Designing a nanobody against ribosomal protein bL21

The target is bacterial large ribosomal subunit protein bL21: MFAIIEVKGHQYKVENGQVITTEKIDEEVGKEIEIKNTLLFYDGKELQVGKPYLNKTIKARVLEHFKGPKIVDFKYTPKKRYRKKRGHRQNLTKLQIVF

The starting nanobody, numbered sequentially along its chain: QVQLQESGGGLVQAGGSLRLSCAASGQTDAIDFMGWFRQAPGKEREFVALIDFGDDSTYYADSVQGRFTISRDNAETTVYLQMNSLKPEDTAVYYCAAIAPRLLRRTGKRVYWGQGTQVTVSS

All structures and changes in binding described here are computed predictions, and none has been checked by measurement.

1. What happens when the binder takes tryptophan in place of Phe33 in CDR1, with lysine in place of Pro101 and tyrosine in place of Arg110 in CDR3? Predicted binding is weaker, and the starting design stays. Phe33 originally rests on target Phe2 and Ile4, Pro101 meets target Gln11, and Arg110 hydrogen-bonds to the target backbone at Leu39, Gly50 and Pro52. The variant has no reliable placement, so the cause is unclear.

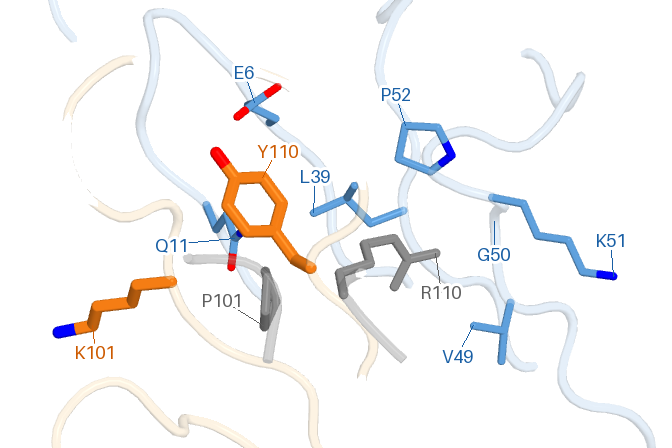
Binder edits Arg110 to tyrosine and Pro101 to lysine near target Gln11, Leu39, Gly50 and Pro52, with old side chains gray, new ones orange and target residues blue. These views use one predicted model apiece and draw its polar contacts as dashes; some don't hold up in repeat predictions, and the text doesn't count them.

2. How does CDR3 fare with methionine in place of Ile99, phenylalanine in place of Pro101 and asparagine in place of Gly108? This variant scores far above the start and becomes the current lead. Phe101 trades target Gln11 for Ile4, Leu39 and Leu40, a hydrophobic patch that plausibly suits its ring. Met99 stays against target Leu40, and Asn108 only grazes target Pro52. Binder Arg110 gives up some backbone bonds and forms a salt bridge with target Glu6. No single edit can be credited.

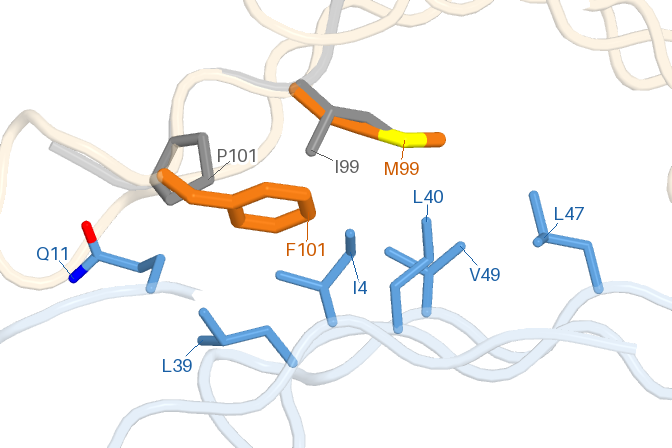
Binder edits Pro101 to phenylalanine and Ile99 to methionine beside target Ile4, Leu39 and Leu40.

3. What follows from arginine in place of Leu50 in CDR2, threonine in place of Arg110 and leucine in place of Val111? Predicted binding is much weaker, with no dependable pose. In the current lead, Leu50 and Val111 lie against target Leu47 and Val49. A charge beside that nonpolar surface may be costly, as may losing the bridge to target Glu6.

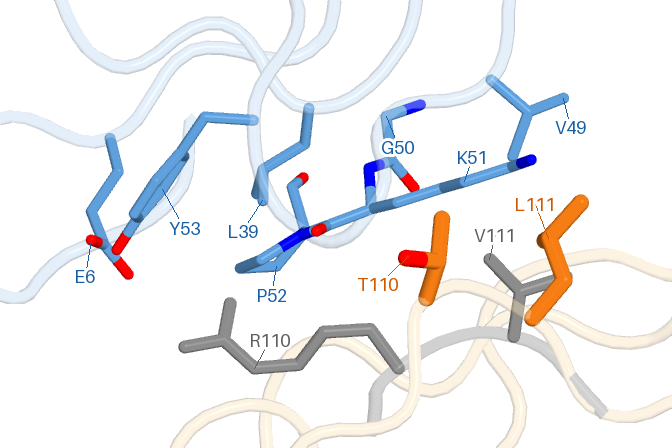
Binder edits Arg110 to threonine and Val111 to leucine, laid onto the earlier pose near target Glu6, Val49 and Pro52.

4. And histidine in place of Leu50, asparagine in place of Asp52 and proline in place of Arg110? The variant scores about level with the current lead, which stays. It docks differently: His50 touches target Leu47 and bonds to its backbone, Asn52 bonds to target Tyr42, and Pro110 meets target Ile4. These contacts may offset the lost salt bridges to target Lys13 and Glu6.

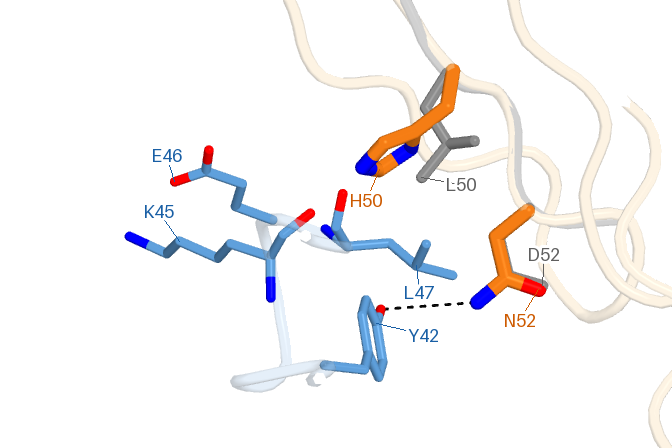
Binder edits Leu50 to histidine and Asp52 to asparagine near target Tyr42 and Leu47, with the old binder laid onto the new pose.

5. What comes of glycine in place of Asp56, isoleucine in place of Leu104 and arginine in place of Lys109? Predicted binding is stronger, and all three edits carry forward. None of the old residues holds a lasting contact, and of the new ones only Ile104 brushes the target, at Glu6. Binder Arg110 gains a hydrogen bond to target Tyr53, but the contacts offer little explanation otherwise.

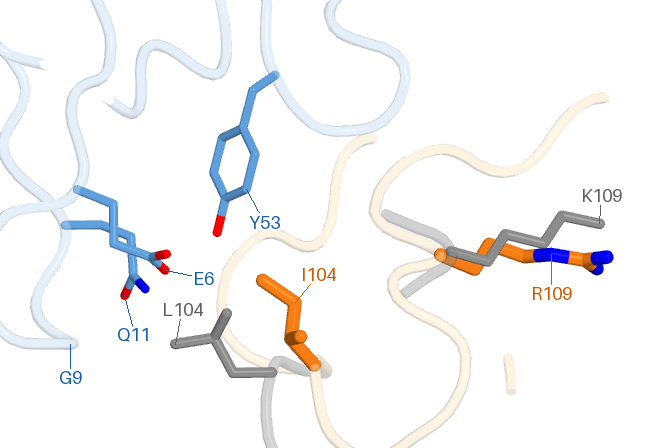
Binder edits Leu104 to isoleucine and Lys109 to arginine near target Glu6, Gln11 and Tyr53.

6. How does the binder respond to phenylalanine in place of Tyr59, glutamine in place of Arg110 and glycine in place of Val111? It scores far below the current lead. Phe59 still sits against target Phe2 and Tyr42 but lacks the hydroxyl that bonded to target Lys13. Gln110 gives up arginine's hold on target Glu6, Leu39, Pro52 and Tyr53, and Gly111 loses target Val49. These CDR3 losses may be the larger cost.

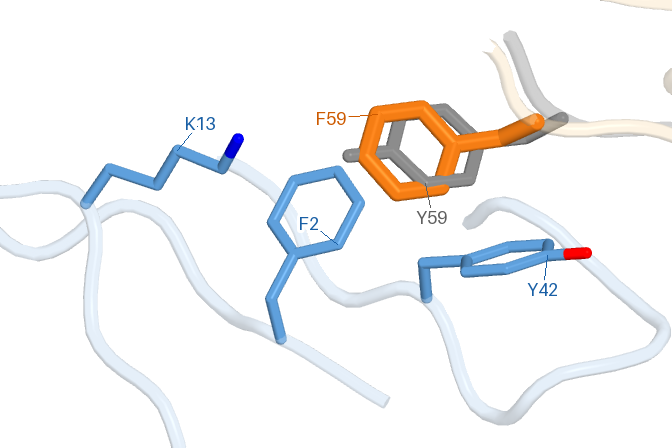
Binder edit Tyr59 to phenylalanine beside target Phe2, Lys13 and Tyr42.

7. What about asparagine in place of Asp55, tyrosine in place of Arg102 and tryptophan in place of Ile104? Predicted binding is essentially unchanged, and the edits are dropped. Neutral Asn55 loses the salt bridge to target Lys13, suggesting that this bridge is dispensable or compensated. Tyr102 only skims target Gln11, as arginine did, and Trp104 finds no stable partner.

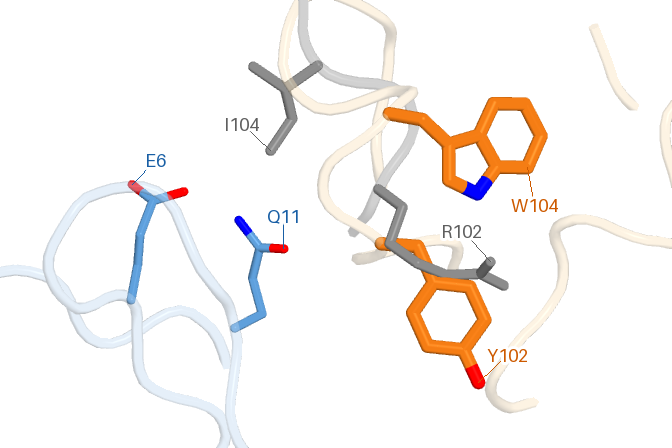
Binder edits Arg102 to tyrosine and Ile104 to tryptophan near target Glu6 and Gln11.

8. What does phenylalanine in place of Arg110 do alone? It scores above the current lead and takes over. The salt bridge to target Glu6 and the bond to target Tyr53 disappear, while the ring settles against target Leu39, Val49, Gly50 and Pro52. Binder Met99 also reaches target Val49. Covering this nonpolar patch appears to be worth more than arginine's polar contacts.

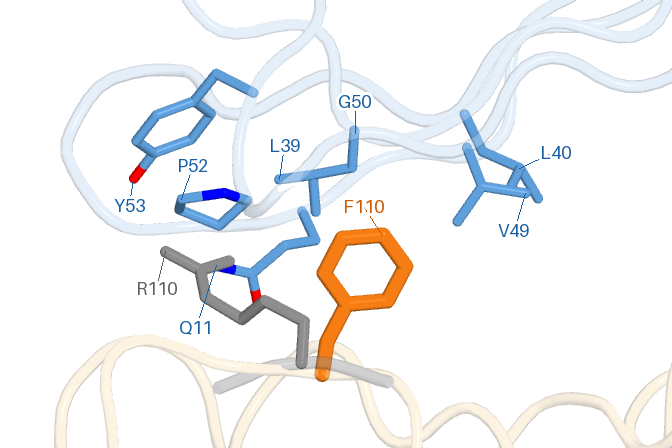
Binder edit Arg110 to phenylalanine among target Leu39, Val49, Gly50 and Pro52.

9. Where do threonine in place of Ile104, leucine in place of Arg105 and asparagine in place of Phe110 leave the design? Predicted binding is weaker. Ile104 lies on target Pro52 and Tyr53 in the current lead, but the smaller Thr104 keeps only Pro52. Leu105, like arginine, stays peripheral. Asn110 bonds to the target backbone at Gly50 and Pro52, which probably fails to repay the lost packing on Leu39 and Val49.

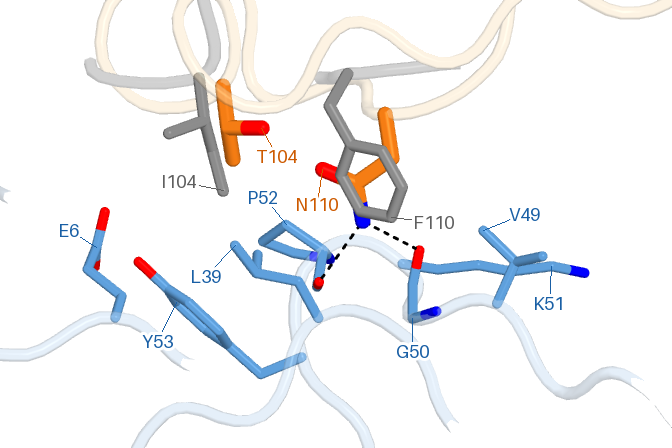
Binder edits Phe110 to asparagine and Ile104 to threonine near target Gly50, Pro52 and Tyr53.

10. What is the effect of phenylalanine in place of Tyr59 by itself? The variant scores about the same, so tyrosine stays. The ring keeps target Phe2 and Tyr42 and loses only the hydrogen bond to target Lys13. That bond seems to add little, which points toward the CDR3 edits as the problem in step 6.

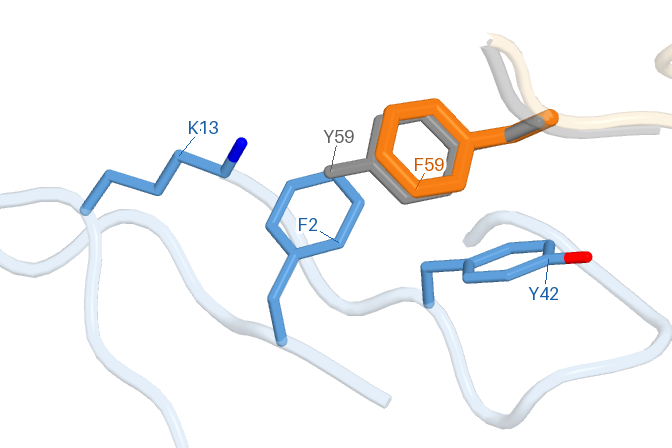
Binder edit Tyr59 to phenylalanine with target Phe2, Lys13 and Tyr42.

11. How do glutamine in place of Phe33, lysine in place of Arg102 and methionine in place of Ile104 work together? Predicted binding is far weaker, and no trustworthy pose emerges. Phe33 covers target Phe2, Ile4, Lys13 and Leu40 in the current lead, whereas Arg102 hardly reaches the target. Exchanging that ring for a polar amide is a likely cause, though the edit at 104 may contribute.

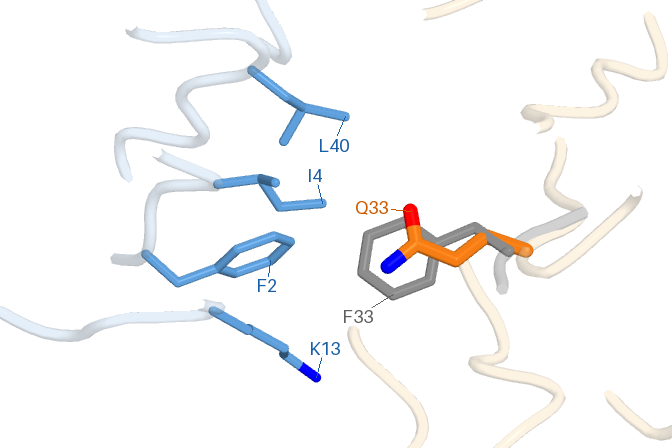
Binder edit Phe33 to glutamine near target Phe2, Ile4, Lys13 and Leu40.

12. What changes with tyrosine in place of Phe101? The design scores below the current lead. The ring keeps target Ile4, Gln11 and Leu39 but loses Leu40. The added hydroxyl is the only chemical difference, and it may fit poorly in this largely hydrophobic site.

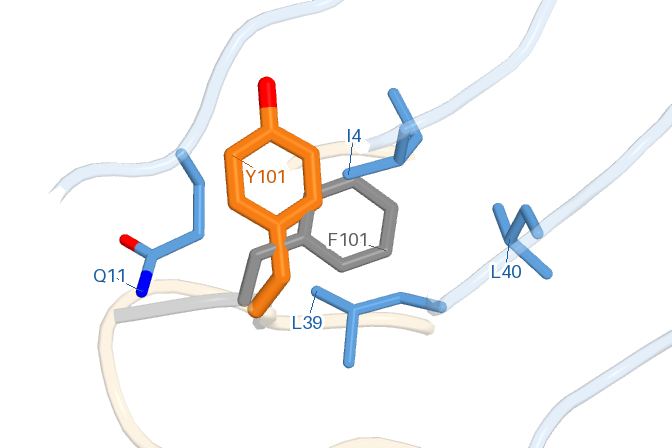
Binder edit Phe101 to tyrosine among target Ile4, Gln11, Leu39 and Leu40.

13. What results from methionine in place of Leu50, tryptophan in place of Phe110 and isoleucine in place of Val111? Predicted binding hardly moves, and the current lead stays. Met50 adds target Phe2 to Leu47, Trp110 adds target Leu40 and a backbone bond to target Pro52, and Ile111 remains marginal. Binder Phe47 and Met99 lose contacts, perhaps cancelling those gains.

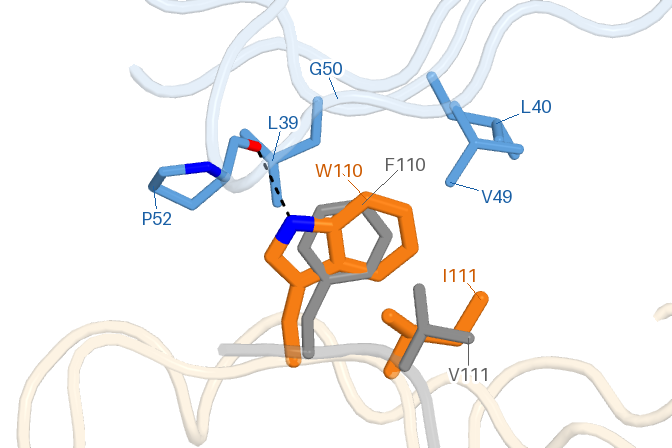
Binder edits Phe110 to tryptophan and Val111 to isoleucine near target Leu40, Val49 and Pro52.

14. And lysine in place of Leu50, asparagine in place of Ile104 and tyrosine in place of Val111? The variant scores far below the current lead and cannot be placed reliably. As in step 3, a positive charge replaces the leucine facing target Leu47. That is a plausible shared cause, but both steps also alter position 111, and this one removes the isoleucine lying on target Pro52 and Tyr53.

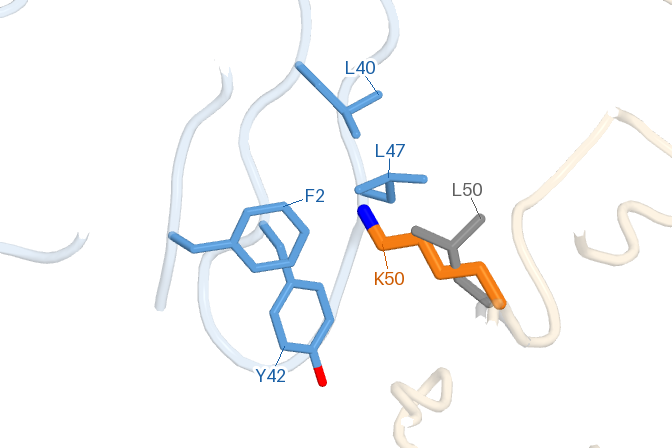
Binder edit Leu50 to lysine, laid onto the earlier pose near target Phe2, Tyr42 and Leu47.

15. How does proline in place of Phe110 fare alone? Predicted binding is much weaker. Proline keeps only target Pro52, leaving Leu39, Val49 and Gly50, and binder Phe37 and Met99 also lose target Val49. It seems too compact to span this patch. The proline tolerated in step 4 came with other edits and a different pose.

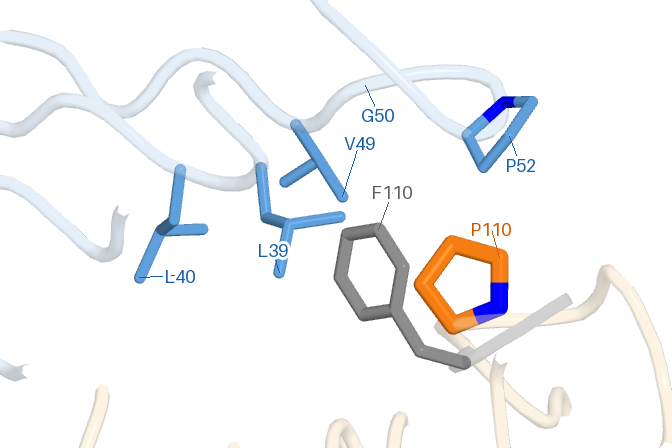
Binder edit Phe110 to proline near target Leu39, Val49, Gly50 and Pro52.

16. What happens with glutamine in place of Phe33, aspartate in place of Phe101 and phenylalanine in place of Arg105? The design scores far below the current lead, with no credible pose. Arg105 only grazed target Gly9, but both replaced rings rested on target Ile4 and Leu40. An amide and a charged carboxylate probably suit that surface poorly.

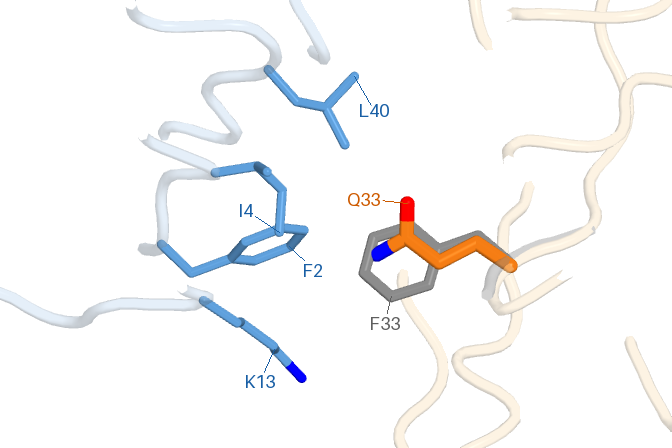
Binder edit Phe33 to glutamine, laid onto the earlier pose near target Phe2, Ile4, Lys13 and Leu40.

The best design comes from step 8, carries the edits of steps 2, 5 and 8, and scores far above the start: QVQLQESGGGLVQAGGSLRLSCAASGQTDAIDFMGWFRQAPGKEREFVALIDFGDGSTYYADSVQGRFTISRDNAETTVYLQMNSLKPEDTAVYYCAAMAFRLIRRTNRFVYWGQGTQVTVSS

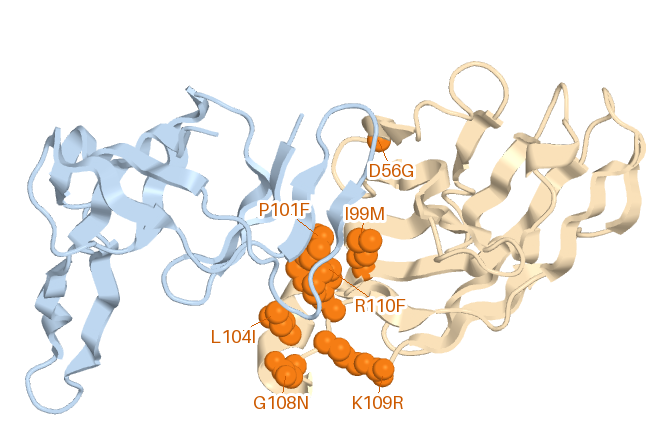
The final complex, with the target pale blue, the binder pale orange and side chains that differ from the start as orange spheres.

The predictions favor hydrophobic coverage of the target's strands and the adjoining Gly50 to Tyr53 loop. The clearest evidence is at binder positions 101 and 110. At 101, phenylalanine covers target Ile4, Leu39 and Leu40 and is preferred to tyrosine. At 110, phenylalanine spans target Leu39, Val49, Gly50 and Pro52, and tryptophan appears tolerable. Evidence from combined edits also supports keeping Phe33 over target Phe2 and Ile4, and an uncharged residue such as Leu50 against target Leu47.

Binder Met99 and Ile104 extend the nonpolar surface, while framework Phe37 and Phe47 meet target Leu47. Binder Asp52, Asp55 and Tyr59 engage target Lys13, although the Tyr59 hydroxyl, and perhaps the Asp55 charge, look optional. The predictions argue against polar replacements for the rings at 33 and 101, small side chains at 110 in this pose and, less certainly, a positive charge at 50.